Biochemist: The target is a pyridine nucleotide-disulphide oxidoreductase from Bacillota, possibly a single domain: MLYPYTVFLDPPLSRVGLTTKEAKAQGYKIKEGTLPVNHMPRHKINNDVRGIFKVVIDEATHKILGATLYGMQSEELINIIKLAIDQDLDYTILRDSIYTHPTMIESFNDLFNI

The starting binder is an antibody Fv: VH: QVQLQESGPGLVKPSETLSLTCTVSGFSLTDFFWHWVRQAPGKGLEWLGVIFVFGDEDYNTPFTSRLTISVDTSKNQFSLKLSSVTAADTAVYYCARFSFDESDHWGQGTLVTVSS VL: EIVLTQSPDFQSVTPKEKVTITCRASQSVDGYLHWYQQKPDQSPKLLIKHSSTKESGIPSRFSGSGSGTDFTLTINSLEAEDAATYYCQQIIGLLWTFGQGTKLEIK

A model of the two together, with the target as the first chain:
């Protein structure tokens, strides 16, 4: 049972699933996506580019094992990743989805471009 | 009152693993980011990596294959292991606490010499 | 990936003169840049946070300015105790970088 959560720092930090360290300890071979928030168009427009997003993927199955989102609106964005994990989605669905522009979630195209 | 203190061996042989621990007192490790920074003698500050209490870490690119940062919340400590060291890894090593909301705190630093 | 380049690397200065140190970022860090002072055998000491906000207890002769990519630390009337190495640091993300440092010495 996965529980997404947010630590309400400024900016907030939101997590779900396994960290890189936890995934490796459980024997997964992983892929990581990492994207600094100052590379994200909507965060630039909103003038708050603090933070970094990170995702952990099972290399063999393409399933999302976990995510850490540190940045503005992460408390909302983490729920989409949690839903993707619950539905056993291939991470490429989030990589290749069409999102509204300019929005914070559209940076998932880049975050999952591993 | 926040205090950070680095500890570990001051001398490490080449090719071995450098291990340091930062002991934090005055508050728990939650709500902050914990960094390691080093400074070779006569050189500038070099960021090594960061960890948060939930075990997610990031490393400066040159160190991704040799560096591990970990947390032990029961001891209120976070640690650094740097494998396969050479004389180039001789430096003063600092631990540091970060958040956007509060002032940074740094340890006093500990010199680690890599020598036969 | 953000590189910070300081200028000058070294400056020998006379007391009471104005000193200006610059820090240029390879990409915008908005206002998320700190300035540190480090004396020999000491930890770095935070002087200026967020480009222009002085840390508590820092003398009024120190000031910081800039945003985006170009930042300046100014010491308006240098005192002998200000001889030290100064570093800029970007804090826009968790992946910190520091400038290479600027060493000030007294003539």
């Amino acid at each position: 049972m996965l529980y997404p959560y947010t630590v309400f720092l400024d900016p907030p930090l939101s997590r779900v699933g396994l960290t890189t360290k936890e995934a490796k300890a459980q024997g997964y071979k992983i892929k990581e996506g990492t994207l600094p928030v100052n590379h994200m168009p909507r965060h630039k427009i909103n003038n708050d580019v603090r933070g970094i997003f990170k995702v952990v993927i099972d290399e063999a199955t393409h399933k999302i094992l976990g995510a850490t989102l540190y940045g503005m609106q992460s408390e909302e964005l983490i729920n989409i990743i949690k839903l993707a994990i619950d539905q056993d989605l291939d991470y490429t669905i989030l990589r290749d989805s069409i999102y509204t522009h300019p929005t914070m979630i559209e940076s998932f195209n880049d975050l999952f471009n591993i | 009152q926040v205090q950070l203190q680095e500890s570990g061996p001051g001398l490490v042989k080449p090719s071995e693993t450098l291990s340091l621990t930062c002991t934090v007192s005055g508050f728990s490790l939650t709500d902050f980011f914990w960094h390691w920074v080093r400074q070779a003698p006569g050189k500038g500050l070099e960021w090594l990596g960061v960890i948060f209490v939930f075990g997610d870490e990031d490393y400066n690119t040159p160190f991704t294959s040799r560096l591990t940062i970990s947390v032990d919340t029961s001891k209120n400590q976070f640690s650094l292991k740097l494998s396969s060291v050479t004389a180039a890894d001789t430096a003063v090593y600092y631990c540091a606490r970060f958040s956007f909301d509060e002032s940074d705190h740094w340890g006093q630093g500990t010199l680690v010499t890599v020598s036969s | 990936e953000i590189v910070l380049t300081q200028s000058p690397d070294f400056q020998s200065v006379t007391p009471k003169e104005k000193v200006t140190i610059t820090c240029r970022a390879s990409q915008s860090v908005d206002g998320y840049l700190h300035w540190y002072q480090q004396k020999p055998d000491q930890s770095p000491k935070l002087l200026i946070k967020h480009s222009s906000t002085k840390e508590s207890g820092i003398p009024s002769r120190f000031s910081g300015s800039g945003s985006g990519t170009d930042f300046t630390l100014t010491i308006n009337s240098l005192e002998a105790e200000d001889a030290a190495t100064y570093y800029c640091q970007q804090i826009i993300g968790l992946l910190w970088t520091f400038g290479q440092g600027t060493k000030l010495e007294i003539k």

Where do they meet?

Structural biologist: Every structure and effect here is a computed prediction, not a measurement. Numbering is sequential along each chain, and I label the antibody's residues heavy or light.

The heavy chain covers the target's strand residues Tyr5, Val7, Leu13, Lys54 and Tyr70, plus a loop bearing Leu9 and Pro11. The light chain meets the target's Val49 to Ile52 stretch and its helical Asn38 and His39.

Biochemist: How would you classify the effect of heavy D31M with light I92H?

Structural biologist: Predicted binding decreases. Heavy Asp31 only grazes target Val7 and Leu9, while light Ile92 rests against target Asn38 and Val49 and shares a backbone hydrogen bond with Gly51. The mutant cannot be placed reliably, and I cannot separate the substitutions' effects.

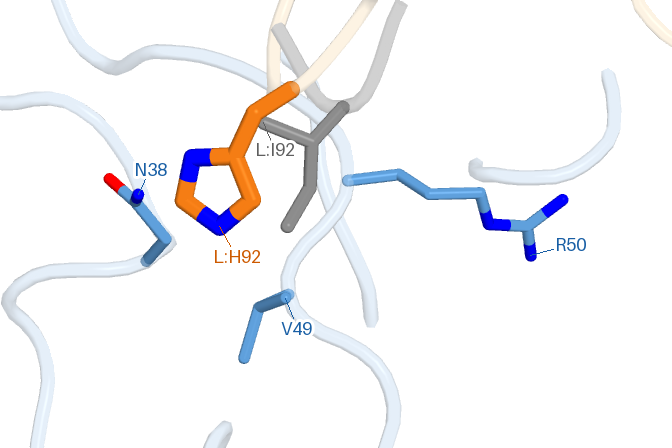
Light I92H overlaid on the earlier pose, with the old side chain gray, the new one orange, and target Asn38, Val49 and Arg50 blue. These views use one predicted model apiece and draw its polar contacts as dashes; some don't hold up in repeat predictions, and the text doesn't count them.

Biochemist: Does heavy F100N make the binder stickier?

Structural biologist: No, it is predicted to be less sticky. Heavy Phe100, in CDR-H3, nestles against target Pro11, Arg50 and Tyr70. Asparagine yields no dependable pose, plausibly because a small amide cannot replace that broad ring.

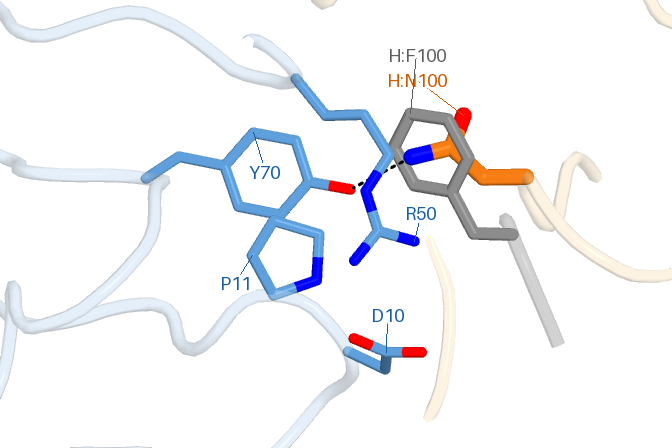
Heavy F100N beside target Asp10, Pro11, Arg50 and Tyr70.

Biochemist: Would heavy F33Y with light L94R bind better or worse than the running best?

Structural biologist: Worse, as modelled. Heavy Phe33 touches target Leu9, Leu13 and Tyr70, and light Leu94 touches target Ile52 and Tyr70. A hydroxyl or a charge may suit this greasy patch poorly, though the mutant's placement is uncertain.

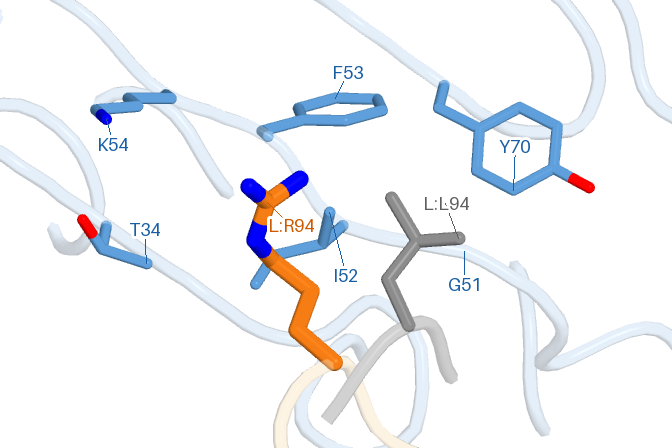
Light L94R overlaid on the earlier pose, near target Ile52, Lys54 and Tyr70.

Biochemist: Is heavy F54G likely to reinforce the interaction?

Structural biologist: No, the prediction leaves it about as it is. This CDR-H2 position loses its ring contacts with target Tyr5 and Val7, but the glycine backbone hydrogen-bonds to target Arg15, which may compensate.

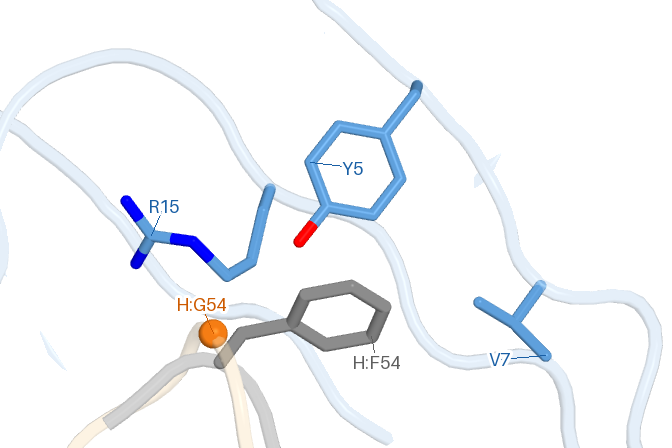
Heavy F54G beside target Tyr5, Val7 and Arg15.

Biochemist: What happens to affinity with light S28T and D30Y?

Structural biologist: Predicted affinity holds steady. In CDR-L1, either residue at light 28 just brushes target Asn38, while light Tyr30 covers target Val49 more fully than aspartate. Heavy Asp56 and Glu57 gain polar contacts with target Thr20 and Lys21, and light Leu94 leaves target Ile52, with no clear net benefit.

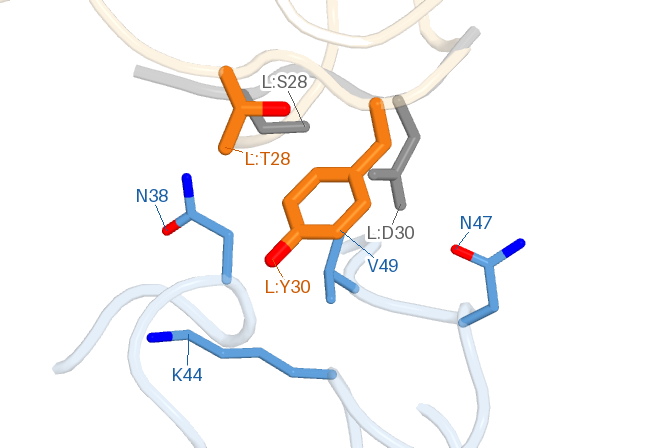
Light S28T and D30Y near target Asn38, Lys44, Asn47 and Val49.

Biochemist: Do light D30Q and Y32R increase binding, decrease it or leave it unchanged?

Structural biologist: They decrease computed binding. Light Asp30 hardly reaches the target, but light Tyr32 lies against target Arg50. Putting another arginine there could cause repulsion, although no trustworthy pose confirms it. The starting design remains the running best.

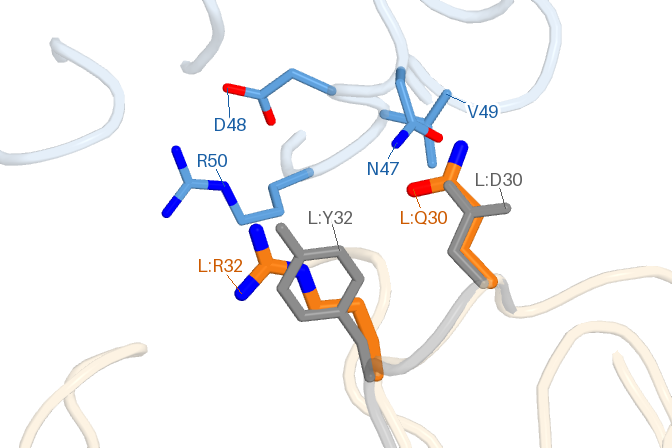
Light D30Q and Y32R overlaid on the earlier pose, near target Asn47, Asp48, Val49 and Arg50.

Biochemist: Does heavy D58F make it stickier?

Structural biologist: Yes, far stickier in the prediction, and this becomes the running best. Heavy Asp58, in CDR-H2, forms a salt bridge with target Lys54, whereas phenylalanine lies against both that lysine and target Ile52. Burying their hydrocarbon surfaces probably outweighs the ion pair, even though light Leu94 loses contact with target Ile52.

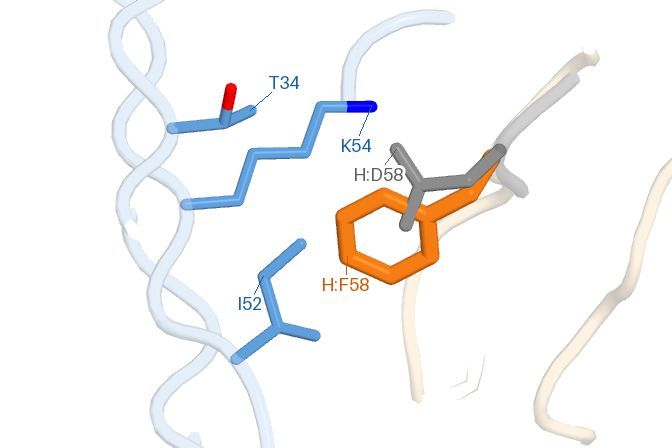
Heavy D58F beside target Thr34, Ile52 and Lys54.

Biochemist: Would light W96Y bind better or worse than that?

Structural biologist: It is predicted to bind worse. Neither ring at this CDR-L3 position touches the target consistently, and the contact shifts elsewhere do not explain the drop. The tryptophan might support neighbouring loops.

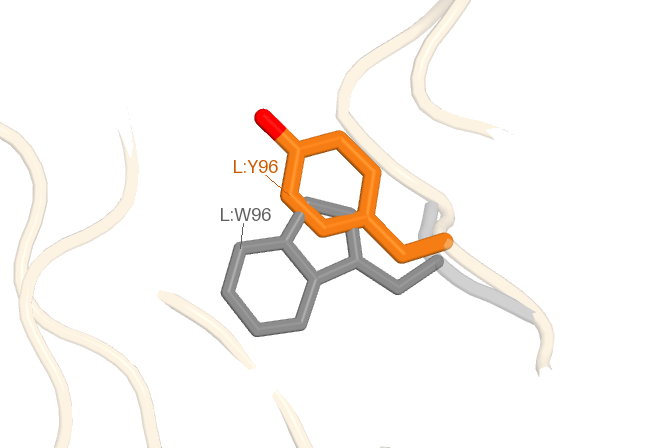
Light W96Y, with no target residue close enough to draw.

Biochemist: Is heavy F100E likely to strengthen the interaction?

Structural biologist: No, it is expected to undermine it. The ring's contacts with target Pro11 and Tyr70 vanish, and glutamate only skims target Arg50 and Asp10. That nearby aspartate may also disfavor another negative charge.

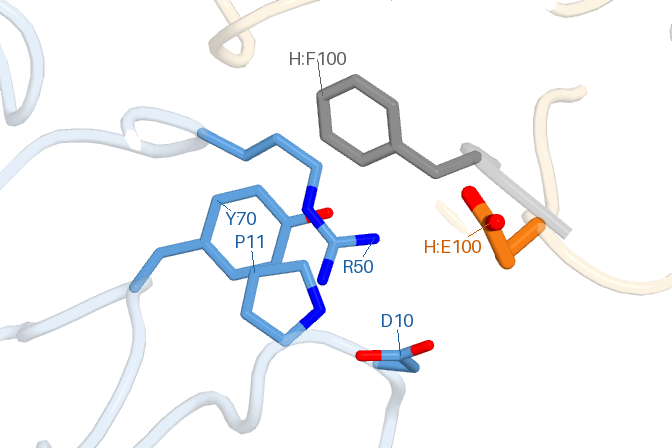
Heavy F100E beside target Asp10, Pro11, Arg50 and Tyr70.

Biochemist: Describe the affinity change for light G93L.

Structural biologist: Predicted affinity falls sharply. Light Gly93 lightly touches target Gly51 and Ile52. Leucine reaches target Pro36 and Asn38, and light Gln27 gains a hydrogen bond to that asparagine, but light Ile92 loses its contact there. The added bulk may disturb how CDR-L3 sits.

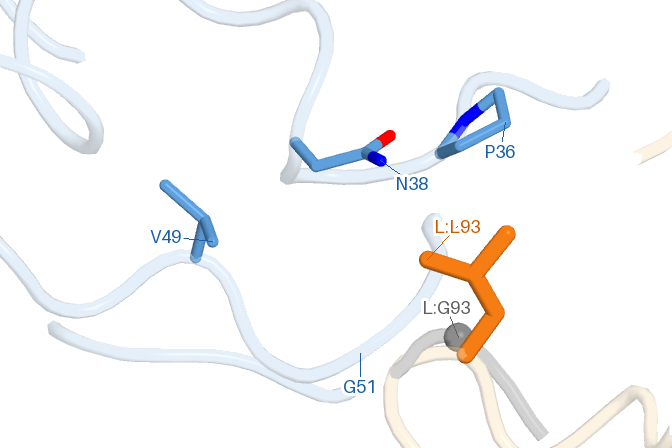
Light G93L near target Pro36, Asn38, Val49 and Gly51.

Biochemist: How do you classify light Q27T?

Structural biologist: Modelled binding is essentially unchanged. Light Gln27 hydrogen-bonds to target His39, while threonine merely brushes target Asn38, so that bond seems dispensable.

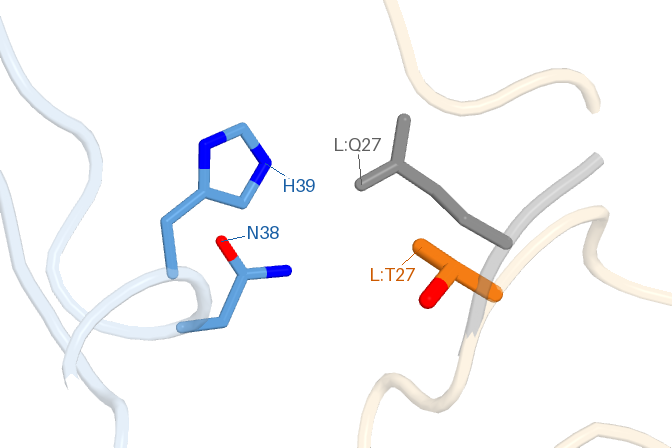
Light Q27T near target Asn38 and His39.

Biochemist: Do light I92V and L94F make the binder stickier?

Structural biologist: No, it is predicted to be much less sticky. Light Phe94 adds target Ile52 to leucine's Tyr70 contact, but light Val92 keeps only target Asn38, losing Val49 and the Gly51 backbone bond. Heavy Phe33 also loses target Leu13, and heavy Glu57 loses target Lys21. The larger ring may shift the interface, though this pair cannot establish that.

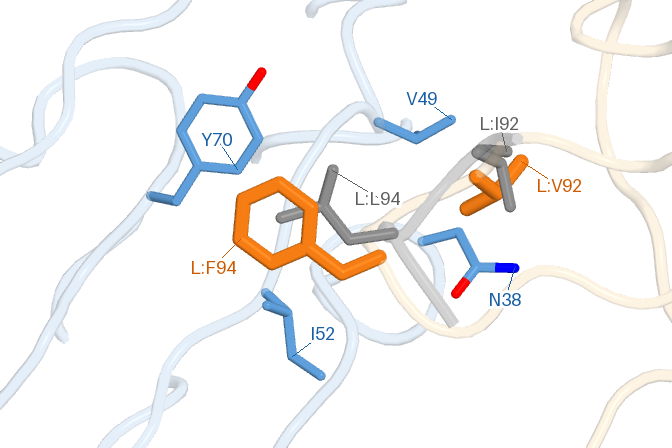
Light I92V and L94F beside target Asn38, Val49, Ile52 and Tyr70.

Biochemist: Would heavy D56Y with light I92Q bind better or worse?

Structural biologist: Far worse, by prediction, with no reliable pose. In the running best, heavy Asp56 touches target Thr19, hydrogen-bonds to the Thr20 backbone and supplies the salt bridge to Lys54. The mutant removes that charge and puts a polar side chain by target Val49; either could matter.

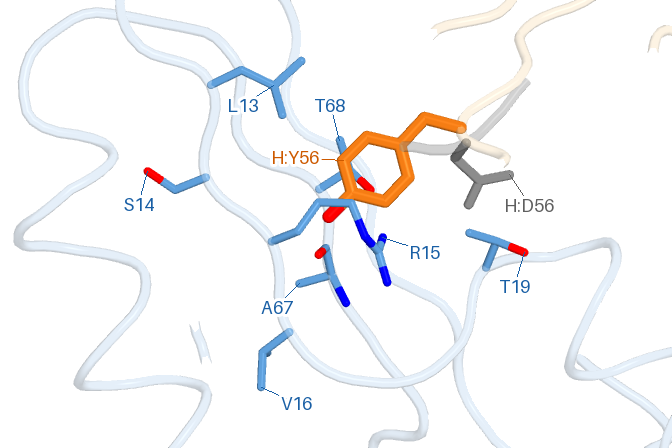
Heavy D56Y overlaid on the earlier pose, near target Leu13, Arg15, Thr19 and Thr68.

Biochemist: Are heavy F33M and light L95P likely to reinforce binding?

Structural biologist: No, they are expected to undermine it severely. Methionine replaces the ring against target Leu9, Leu13 and Tyr70, while proline replaces the leucine against target Ile52 and may distort CDR-L3. The mutant's pose is too uncertain to say more.

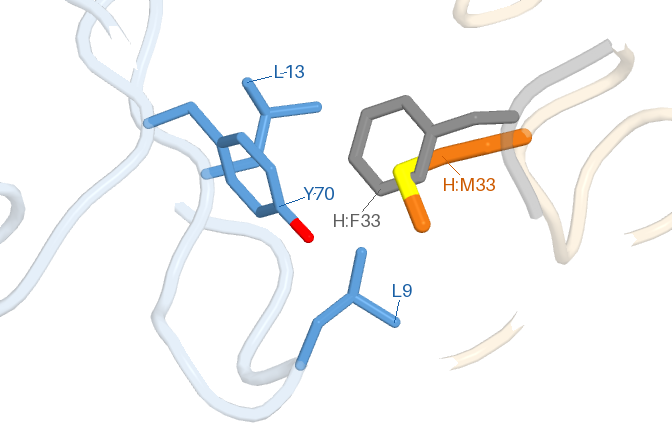
Heavy F33M beside target Leu9, Leu13 and Tyr70.

Biochemist: How does affinity respond to heavy F100L?

Structural biologist: Predicted affinity falls. Leucine keeps target Arg50 but loses Pro11 and Tyr70. Taken with asparagine and glutamate, this suggests the site needs the ring's breadth as well as its hydrophobicity.

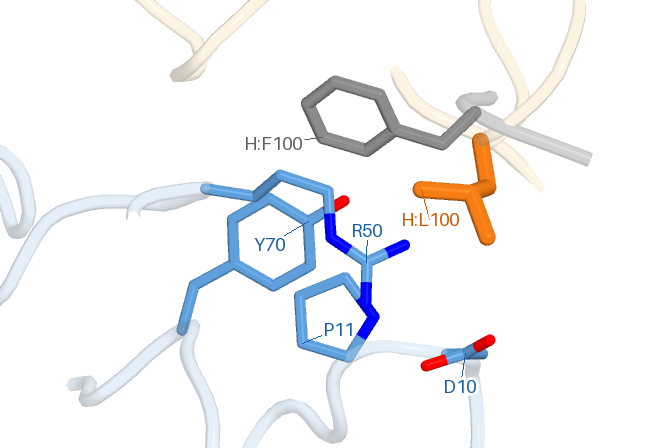
Heavy F100L beside target Asp10, Pro11, Arg50 and Tyr70.

Biochemist: How would you classify heavy G55L?

Structural biologist: Computed binding decreases greatly. Heavy Gly55 just skirts target Arg15, Thr19 and Thr68. Leucine contacts target Tyr5, Leu13 and Arg15, but heavy Asp56 trades its hydrogen bond to target Thr20 for one to Thr68. Glycine may permit a CDR-H2 shape worth more than the added contacts.

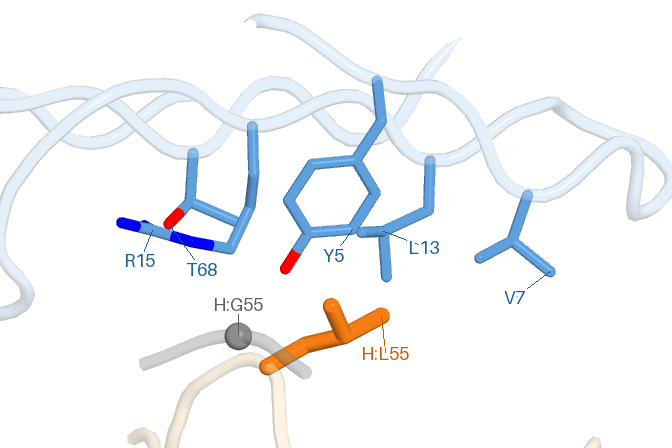
Heavy G55L near target Tyr5, Val7, Leu13, Arg15 and Thr68.

Biochemist: Does heavy F54G with light I92V make it stickier?

Structural biologist: Yes, it is predicted to be stickier, and both substitutions join the running best. Heavy Gly54 sheds the ring contacts with target Tyr5 and Val7 but keeps backbone hydrogen bonds to Tyr5 and Arg15. Light Val92 retains target Asn38, Val49 and Gly51, and light Leu94 regains target Ile52. Neither substitution is tested alone on this background, so the credit belongs to the pair.

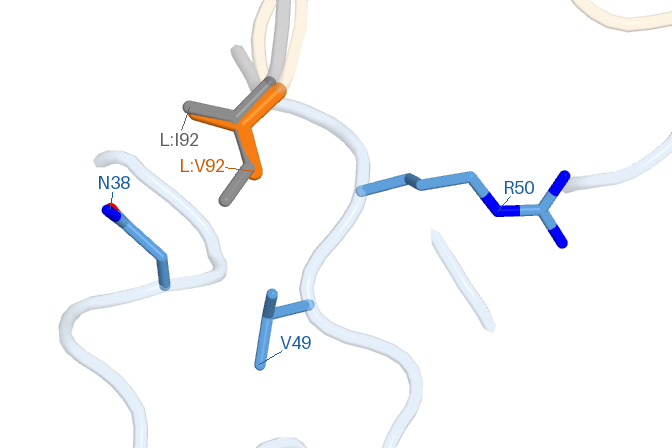
Light I92V beside target Asn38, Val49 and Arg50.

Biochemist: Would light D30N bind better or worse than the running best?

Structural biologist: Neither; predicted binding is about the same, so it is not kept. Aspartate scarcely reaches target Asn47 and Val49, whereas asparagine hydrogen-bonds to the first and leans on the second. These contacts apparently add little.

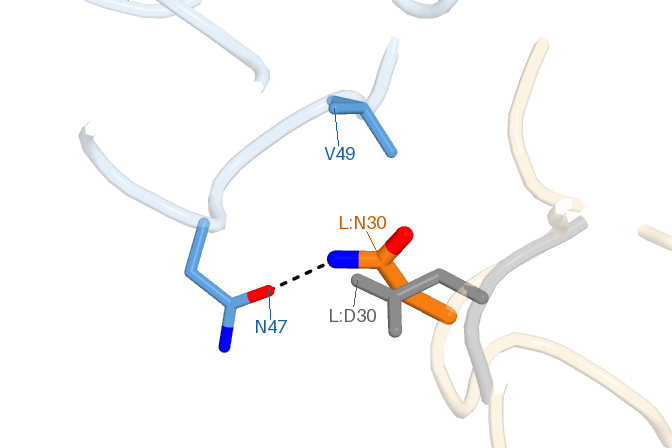
Light D30N beside target Asn47 and Val49.

Biochemist: Which design is best overall?

Structural biologist: The one carrying heavy F54G, heavy D58F and light I92V. Its modelled interface is confident, and it is predicted to bind far better than the start: VH: QVQLQESGPGLVKPSETLSLTCTVSGFSLTDFFWHWVRQAPGKGLEWLGVIFVGGDEFYNTPFTSRLTISVDTSKNQFSLKLSSVTAADTAVYYCARFSFDESDHWGQGTLVTVSS VL: EIVLTQSPDFQSVTPKEKVTITCRASQSVDGYLHWYQQKPDQSPKLLIKHSSTKESGIPSRFSGSGSGTDFTLTINSLEAEDAATYYCQQIVGLLWTFGQGTKLEIK

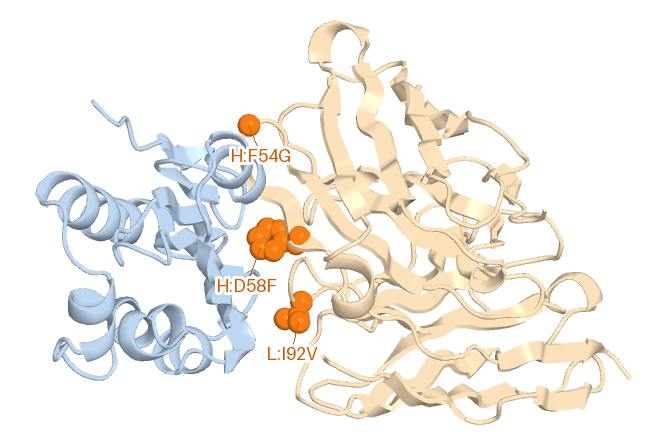
The final complex, with the target pale blue, the binder pale orange and side chains that differ from the start as orange spheres.

Biochemist: So what does this target want from a binder?

Structural biologist: The predictions favor phenylalanine at heavy 58, over target Ile52 and Lys54, and at heavy 100, against target Pro11, Arg50 and Tyr70. Evidence from paired substitutions also supports keeping heavy Phe33 on the hydrophobic patch, heavy Asp56 by target Lys54, and aliphatic side chains at light 92, 94 and 95 along target Val49 to Ile52.

Heavy 54 can manage with backbone hydrogen bonds alone, and the substitutions tried at light 27, 28 and 30 bring no clear gain. The predictions disfavor replacing light Trp96, removing the ring at heavy 100, or putting a bulky leucine in place of heavy Gly55 or light Gly93, even when it makes new contacts.